# Design review: an antibody Fv against a pentapeptide repeat protein

The target is a pentapeptide repeat-containing protein from Petrachloros mirabilis.

Target sequence: MPDASIFPFALPQRQPGPLATSPLQRLRESNQCPGCNLQGANLRDASLTRADLRNADLRNADLRNADLRDANLAGATLTGAQLSGTIMPDGLVHP

Starting Fv, numbered sequentially along each chain: VH: EVQLLESGGGLVQPGGSLRLSCAASGFSSYNLAMSWVRQAPGKGLEWVSAIDESGDSTYYADSVKGRFTISRDNSKNTLYLQMNSLRAEDTAVYYCAKGGFSSGALPFWGQGTLVTVSS VL: DIVMTQSPDSLAVSLGERATINCKSSQSLLDSGDGLNYLAWYQQKPGQPPKLLIYWVSRRLSGVPDRFSGSGSGTDFTLTISSLQAEDVAVYYCQQSLQQPSTFGQGTKVEIK

Here is the predicted structure of the unmutated complex.
């Protein structure tokens, strides 16, 4: 149960804009990145409340002090992610 | 605000069946693992069953394995516990609880529904 | 299964005095992979569901008063109420979540002396 891989550890469009952006930029702009490759992404201090991260690959991502309250992480992979200070989807803070 | 409301409790004879429901509301209610925890009158807390956020993995205490089935319908934000072959020792208040991401602690609880198994 | 044993079963404490509740697990609750102990504390008042107070041994849930603190590691854990208030009269439970099935201690009833 405490094995993070059991909860491996996955957002919106505004007006059409310039050409496609990186997964990280899409997440920051839309709070939606289902199925995204976010390996090693710098999400430190990110505001990700209610984010859609279903099936996202967050291996080795830096999520320290990020706010994931109500985020949907079903099927997401979090192996090696840094979670110190992260507010988890249930509102509890990871040490 | 997350709210959990159990229903389906009542009086049943030994060997009978009941189906408990837990209606969840609030944004986080469908993104988390959910559990049933029971408390016999005047007794302590006993974990009964859990189900992951997708419904793919289910877990049971030995005392209920083979008799109880946990399930969820995420389109309705509802958790279920089908209880078959009920026994007097299953008499308890049944709580729906939500949480268990990484820590396994349960920050959200319903008010409980009473199941009485008596001849 | 990991057996959780609380002591004492009941405790009477004068208002403003310290209350100490112990919880012992039959196996270490330390996960060697992350270095964390998977122990939580709950408060339950009559006619109410349990309420989470403390998780991962010592982290208070938002809104829990500072007089509640948790400590310990391995197999031995403590909940301390530094200055007991009338509203703290309740039964307290520890819970391990390292290993399925998750298990609770038998409870400790705290009363005003």

All structures and changes in binding described here are computed, not measured.

1. VH S28P/Y30G mutates the starting design, which serves as the first reference. Ser28 lies against target Asp70 and hydrogen-bonds to it, while Tyr30 only grazes target Asn72. Here is the prediction for the pair: binding is up. Pro28 keeps the Asp70 contact without the bond, Gly30 skims Asn72 and Ala74, and VH Asn31 gains a hydrogen bond to the backbone of target Ala71. Proline's rigidity and glycine's freedom may together settle CDR-H1 into a better shape. This design becomes the reference.

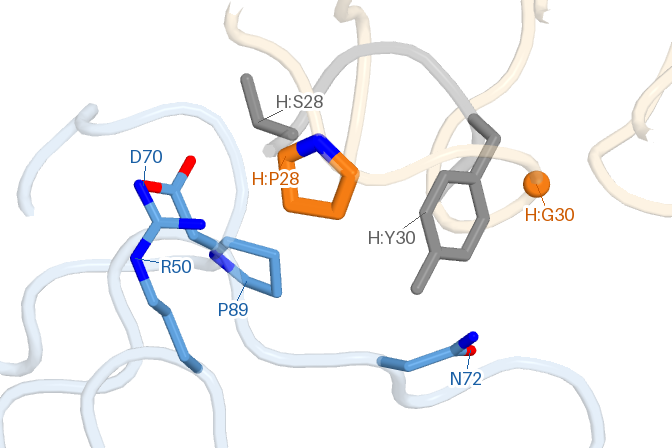
VH S28P/Y30G near target Asp70 and Asn72, with old side chains in gray, new ones in orange and target residues in blue. Throughout, dashed lines are the polar contacts of just the one model drawn; the discussion ignores those that don't recur across predictions.

2. VH G100P/F101W/F108P alters CDR-H3. Gly100 and Phe101 both make backbone hydrogen bonds to target Asp90, which Phe108 also touches, and the Phe101 ring meets target Leu73, Leu78, Met88 and Pro89. With these mutations in place, predicted binding falls sharply. No reliable bound arrangement emerges. Proline has no backbone NH to offer Asp90, a plausible cause, but the three effects cannot be separated. The reference stands.

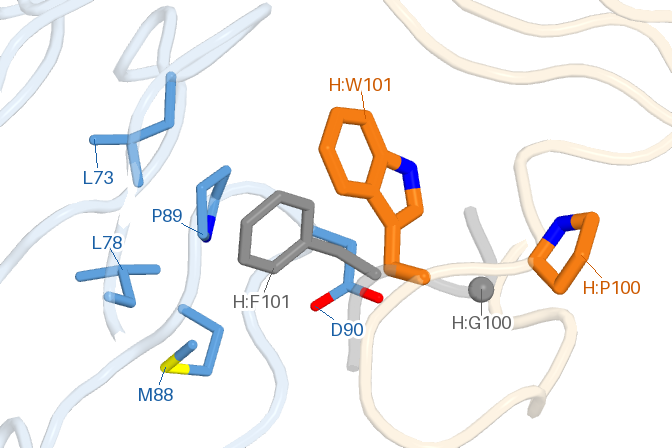
VH F101W and G100P overlaid on the earlier design's pose, with target Leu73, Leu78, Met88, Pro89 and Asp90.

3. VH L32P with VL Y55R changes both chains. Leu32 rests on target Pro89 and Asp90, while the framework residue Tyr55 covers target Leu92 and Val93 and hydrogen-bonds to the Val93 backbone. Once both are introduced, the Fv is predicted to bind far more loosely. Its placement becomes uncertain. Proline could distort CDR-H1, or charged arginine could be a poor cover for two nonpolar side chains. Neither mutation is kept.

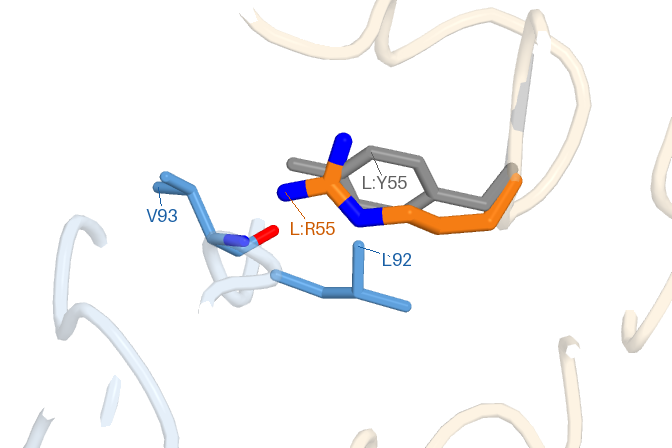
VL Y55R overlaid on the earlier design's pose, with target Leu92 and Val93.

4. VH A105F enlarges a CDR-H3 residue that only just reaches target Asp90 and Leu92. The computed call for A105F is that binding is up. Phe105 sits against Leu92, probably burying hydrophobic surface that a methyl group cannot cover. The gain comes even though VL Trp56 loses contact with target His94, and VL Arg59 with target Pro95. A105F joins the reference.

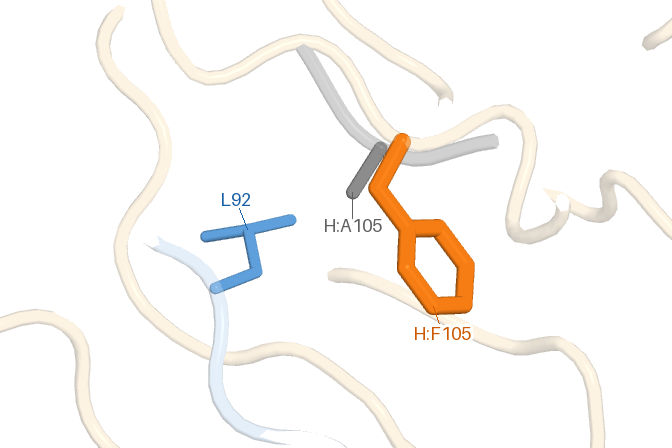
VH A105F beside target Leu92.

5. VH N31W replaces the asparagine that bonds to the backbone of target Ala71 and leans on target Asn72. With N31W in place, modelled binding falls. Trp31 loses the bond and merely brushes Asn72 and Ala74. A bulky ring seems a poor substitute for a compact amide on this polar stretch. Asn31 stays.

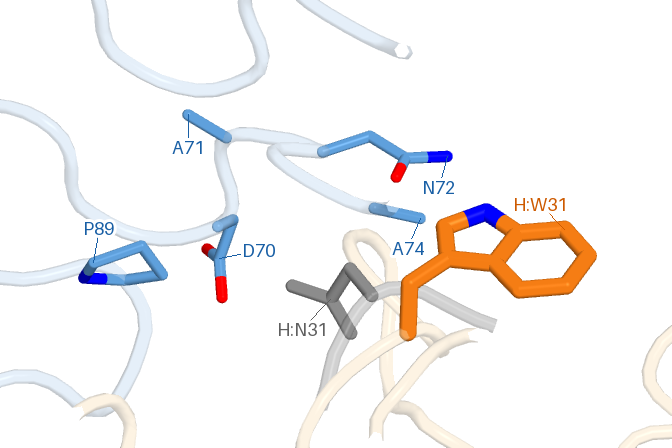
VH N31W with target Asp70, Ala71, Asn72 and Ala74.

6. VH N31H puts a polar ring at the same position, again replacing the partner of target Ala71 and Asn72. Once histidine is installed, the Fv is expected to bind more loosely. His31 touches both residues and hydrogen-bonds to Asn72 and the target's Asp70 backbone. However, the Ala71 bond is gone, as is the backbone bond from VH Phe101 to target Asp90. Both replacements at position 31 give up the Ala71 bond, suggesting that its geometry matters more than extra contacts. The reference is unchanged.

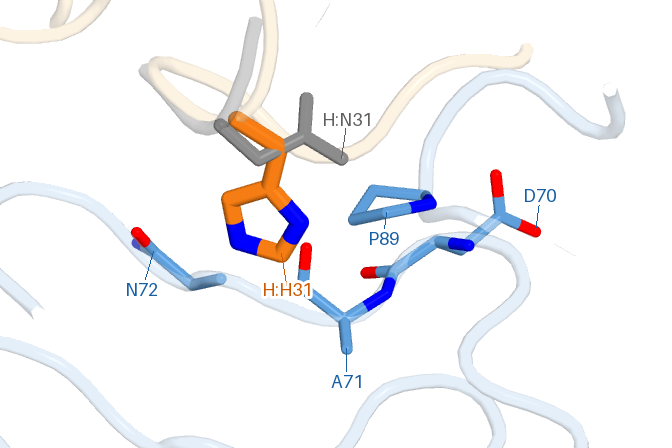
VH N31H with target Asp70, Ala71 and Asn72.

7. VH S29L/L32F enlarges two CDR-H1 residues. Ser29 is in marginal contact with target Asn72, and Leu32 lies on target Pro89 and Asp90. Here the prediction is that binding is far down. The model finds no convincing complex. Phenylalanine may crowd the Pro89 site, though Leu29 could also disturb the loop. Both are dropped.

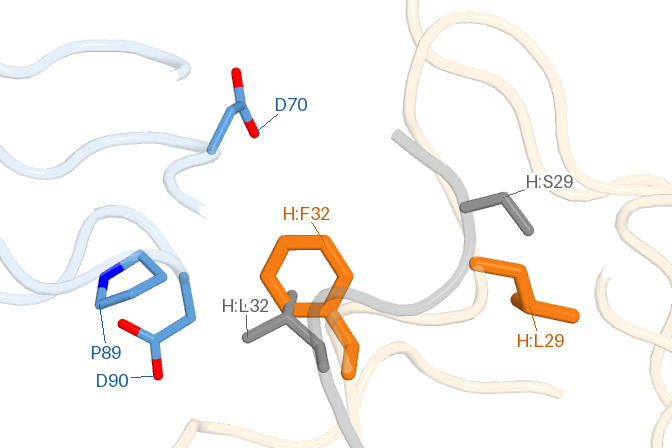
VH L32F and S29L with target Asp70, Pro89 and Asp90.

8. VH L32W changes only the leucine over target Pro89 and Asp90. With L32W in place, computed binding falls steeply. Trp32 keeps both contacts, reaches target Asp70 and bonds to the Pro89 backbone, but VH Glu53 loses touch with target Ala74. The large ring may shift the surrounding interface at a cost its new contacts cannot repay. Leu32 is retained.

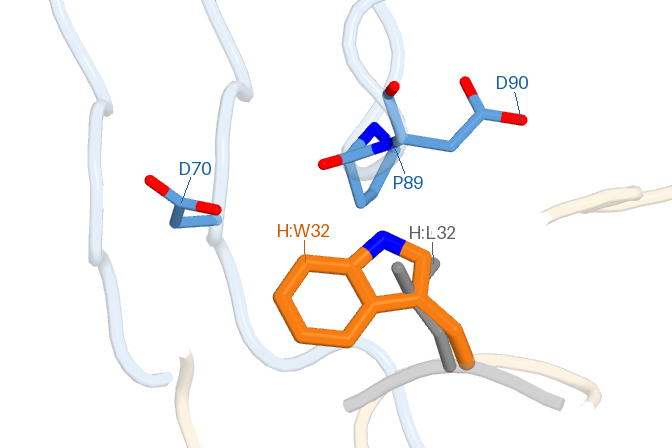
VH L32W with target Asp70, Pro89 and Asp90.

9. VH L32I swaps that leucine, the partner of target Pro89 and Asp90, for its isomer. Once the swap is made, the Fv is predicted to bind much more loosely. Ile32 touches the same residues, and VH Asn31 even adds a contact with target Ala71, so the contacts do not explain the loss. Isoleucine branches closer to the backbone, which suggests that this position depends on leucine's exact shape as well as its size. The reference holds.

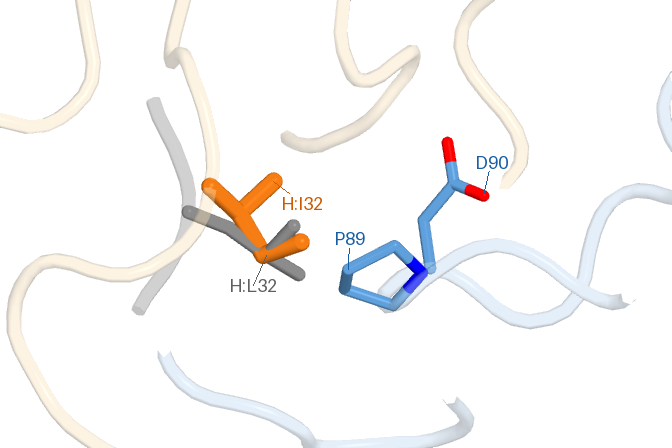
VH L32I with target Pro89 and Asp90.

10. VL Y55W replaces the tyrosine that spans target Leu92 and Val93 and bonds to the Val93 backbone. The modelled call for Y55W is that binding is sharply down. No dependable binding geometry results. Tryptophan, like the earlier arginine, cannot reproduce a flat ring tipped with a hydroxyl, which probably suits this strand by covering side chains while bonding to the backbone. Tyr55 stays.

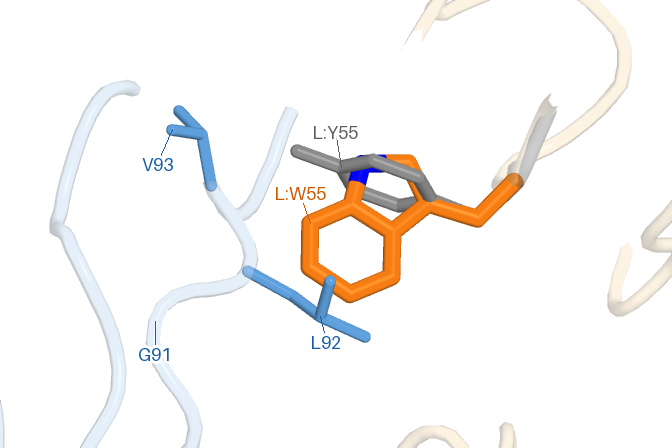
VL Y55W overlaid on the earlier design's pose, with target Gly91, Leu92 and Val93.

11. VH G100R adds a side chain where glycine offers only a backbone hydrogen bond to target Asp90. With G100R in place, predicted binding rises. Arg100 keeps that bond and lies along target Met88, Pro89 and Asp90. VH Phe101 gives up target Leu73, Leu78 and Met88, while VL Arg59 regains target Pro95. The long side chain appears to take over some of Phe101's packing, and no salt bridge to Asp90 is seen. This design is the new reference.

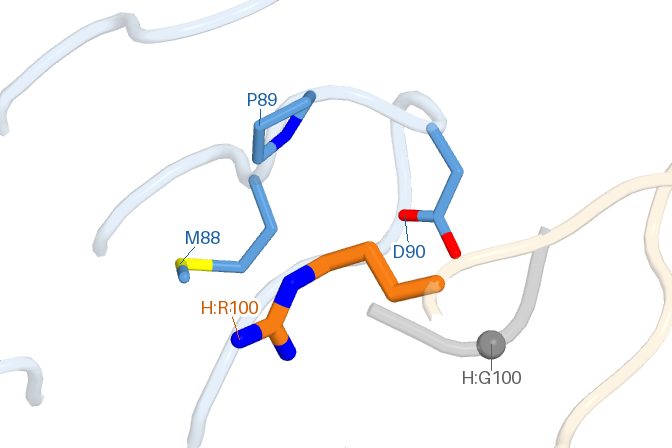
VH G100R with target Met88, Pro89 and Asp90.

12. VH L32W is now made alongside Arg100, again replacing the leucine on target Pro89 and Asp90. Once tryptophan is in, the Fv is expected to bind far more loosely. This time its position on the target cannot be assigned with confidence. The change in CDR-H3 apparently does nothing to relax the need for leucine, and L32W is discarded.

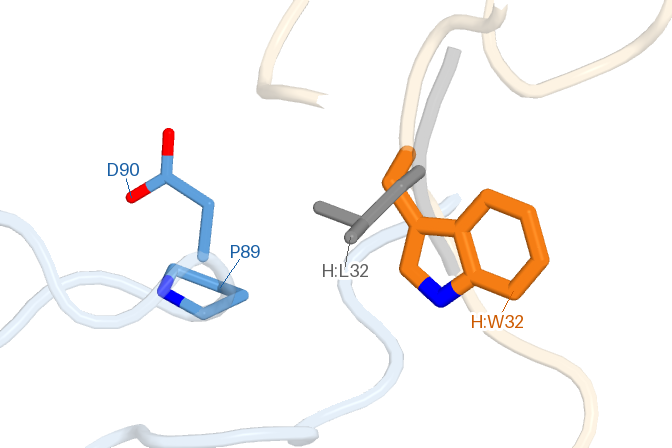
VH L32W beside target Pro89 and Asp90.

13. VH S54T adds a methyl group to a CDR-H2 serine that has no consistent target contact. Here is the prediction for S54T: binding is essentially flat. Thr54 just grazes target Ala74, probably burying too little surface to matter. The reference keeps serine.

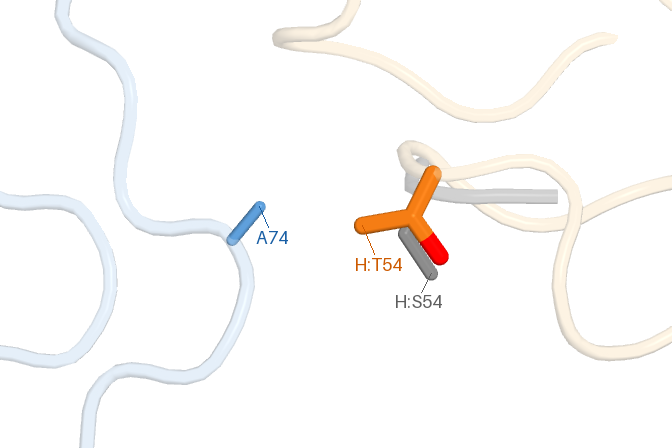
VH S54T near target Ala74.

14. VH G30V with VL R59A changes opposite ends of the interface. Gly30 skims target Asn72 and Ala74, and Arg59 now lies against target Val93 and Pro95. With both in place, modelled binding falls. Val30 reaches target Asp70, but VH Asn31 loses its bond to the target's Ala71 backbone, and Ala59 makes no lasting contact. That bond is also absent with the original Tyr30, so glycine may enable it, although losing the arginine could equally explain the drop. Neither mutation carries forward.

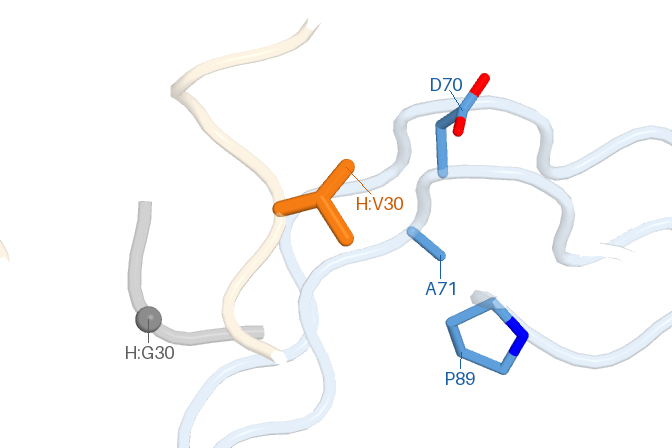
VH G30V with the old binder overlaid on the new pose, near target Asp70, Ala71 and Pro89.

15. VH M34E/S54T with VL D31N changes three residues, none of which regularly touches the target. Once all three are introduced, the Fv is predicted to bind more tightly. Thr54 now sits against target Ala74, while Glu34 and VL Asn31 still make no regular contact. Because S54T alone is neutral, the other mutations may help indirectly, through loop shape or charge, but the contacts do not settle this. All three enter the reference.

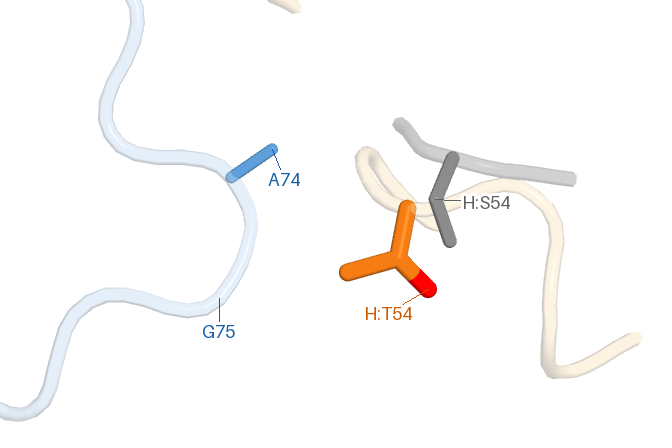
VH S54T with target Ala74 and Gly75.

16. VH R100Y replaces the arginine that, in this reference, touches target Met88 and bonds through its backbone to target Asp90. The computed call for R100Y is that binding is about flat. Tyr100 keeps the bond and spreads across target Leu73, Met88, Pro89 and Asp90. A neutral ring doing about as well suggests that packing and the backbone bond, more than positive charge, are what this position supplies. Arg100 remains.

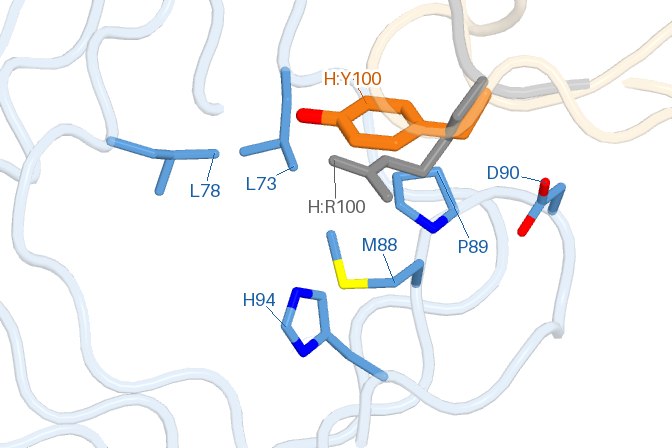
VH R100Y with target Leu73, Leu78, Met88, Pro89, Asp90 and His94.

17. VH S103A with VL L36Q/R59M alters a serine that brushes target Asp90 and two residues resting on target Pro95. With these in place, predicted binding falls. Ala103 loses its slight contact, Gln36 still meets Pro95, and Met59 touches both Pro95 and target Val93. Polar glutamine may suit the proline ring less well than leucine does, but the contacts single out no cause. The reference is unchanged.

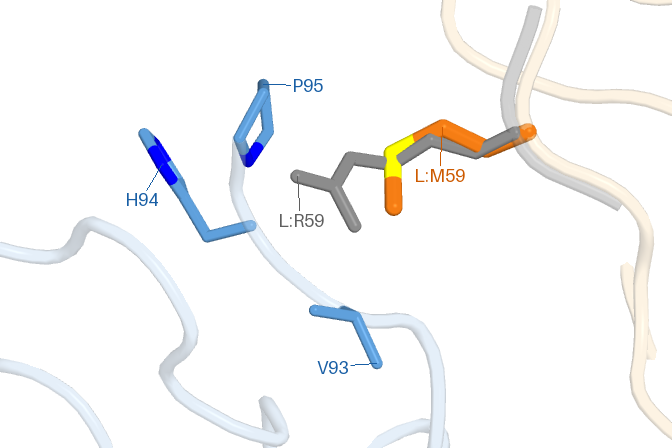
VL R59M with target Val93, His94 and Pro95.

18. VH G99R/P107V changes both flanks of CDR-H3. Gly99 lightly touches target Asp90, and Pro107 lies against Asp90 and target Leu92. Once both are made, the Fv is expected to bind far more loosely. No trustworthy complex is obtained. Arginine may lack room at position 99 despite the nearby acid, or the loop may need proline's constraint. Neither is kept.

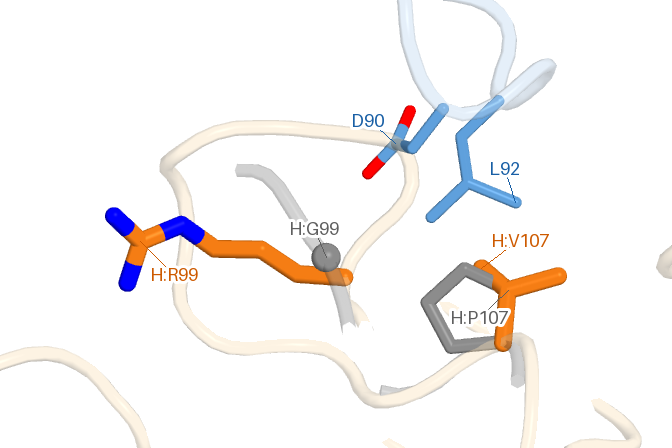
VH P107V and G99R overlaid on the earlier design's pose, with target Asp90 and Leu92.

The best design overall is design 15, which carries VH S28P/Y30G/M34E/S54T/G100R/A105F and VL D31N. It is predicted to bind far better than the starting Fv, with a confidently modelled interface.

Final sequence: VH: EVQLLESGGGLVQPGGSLRLSCAASGFPSGNLAESWVRQAPGKGLEWVSAIDETGDSTYYADSVKGRFTISRDNSKNTLYLQMNSLRAEDTAVYYCAKGRFSSGFLPFWGQGTLVTVSS VL: DIVMTQSPDSLAVSLGERATINCKSSQSLLNSGDGLNYLAWYQQKPGQPPKLLIYWVSRRLSGVPDRFSGSGSGTDFTLTISSLQAEDVAVYYCQQSLQQPSTFGQGTKVEIK

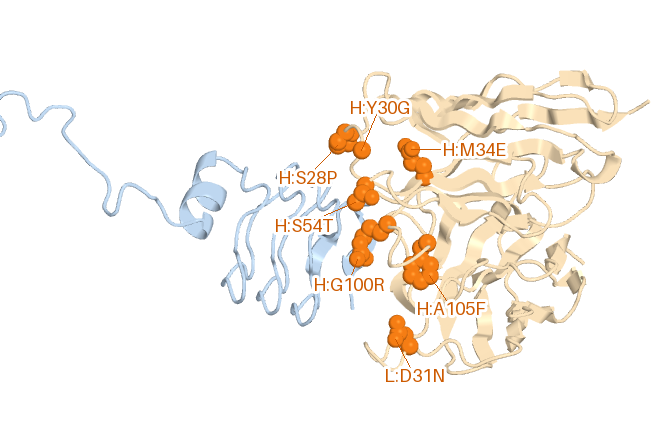
The whole final complex, with the target in pale blue, the binder in pale orange and side chains that differ from the start as orange spheres.

The predictions favor a binder that closely fits the target from Met88 to Pro95. Target Pro89 and Asp90 want leucine at VH 32, where even isoleucine is costly. At VH 100, they favor a backbone bond to Asp90 and a large side chain that reaches target Met88, either arginine or tyrosine. Target Leu92 wants hydrophobic cover, supplied by VH Phe105 and Pro107 and by VL Leu52 and Tyr55, with that tyrosine also bonding to the target's Val93 backbone. VL Leu36, Trp56 and Arg59 surround target Pro95, though their individual value is untested.

On the target loop from Asp70 to Ala74, the predictions favor asparagine at VH 31, bonded to the Ala71 backbone and preceded by the Pro28 and Gly30 pairing. VH Glu53 and Thr54 cover target Ala74. The changes to avoid are rings at VH 31, replacements for VH Leu32 or VL Tyr55, and combined mutations that add or remove prolines in CDR-H3. Added bulk is favored where a small residue sits beside reachable nonpolar surface, as at VH 100 and 105, but extra contacts alone do not mean tighter predicted binding.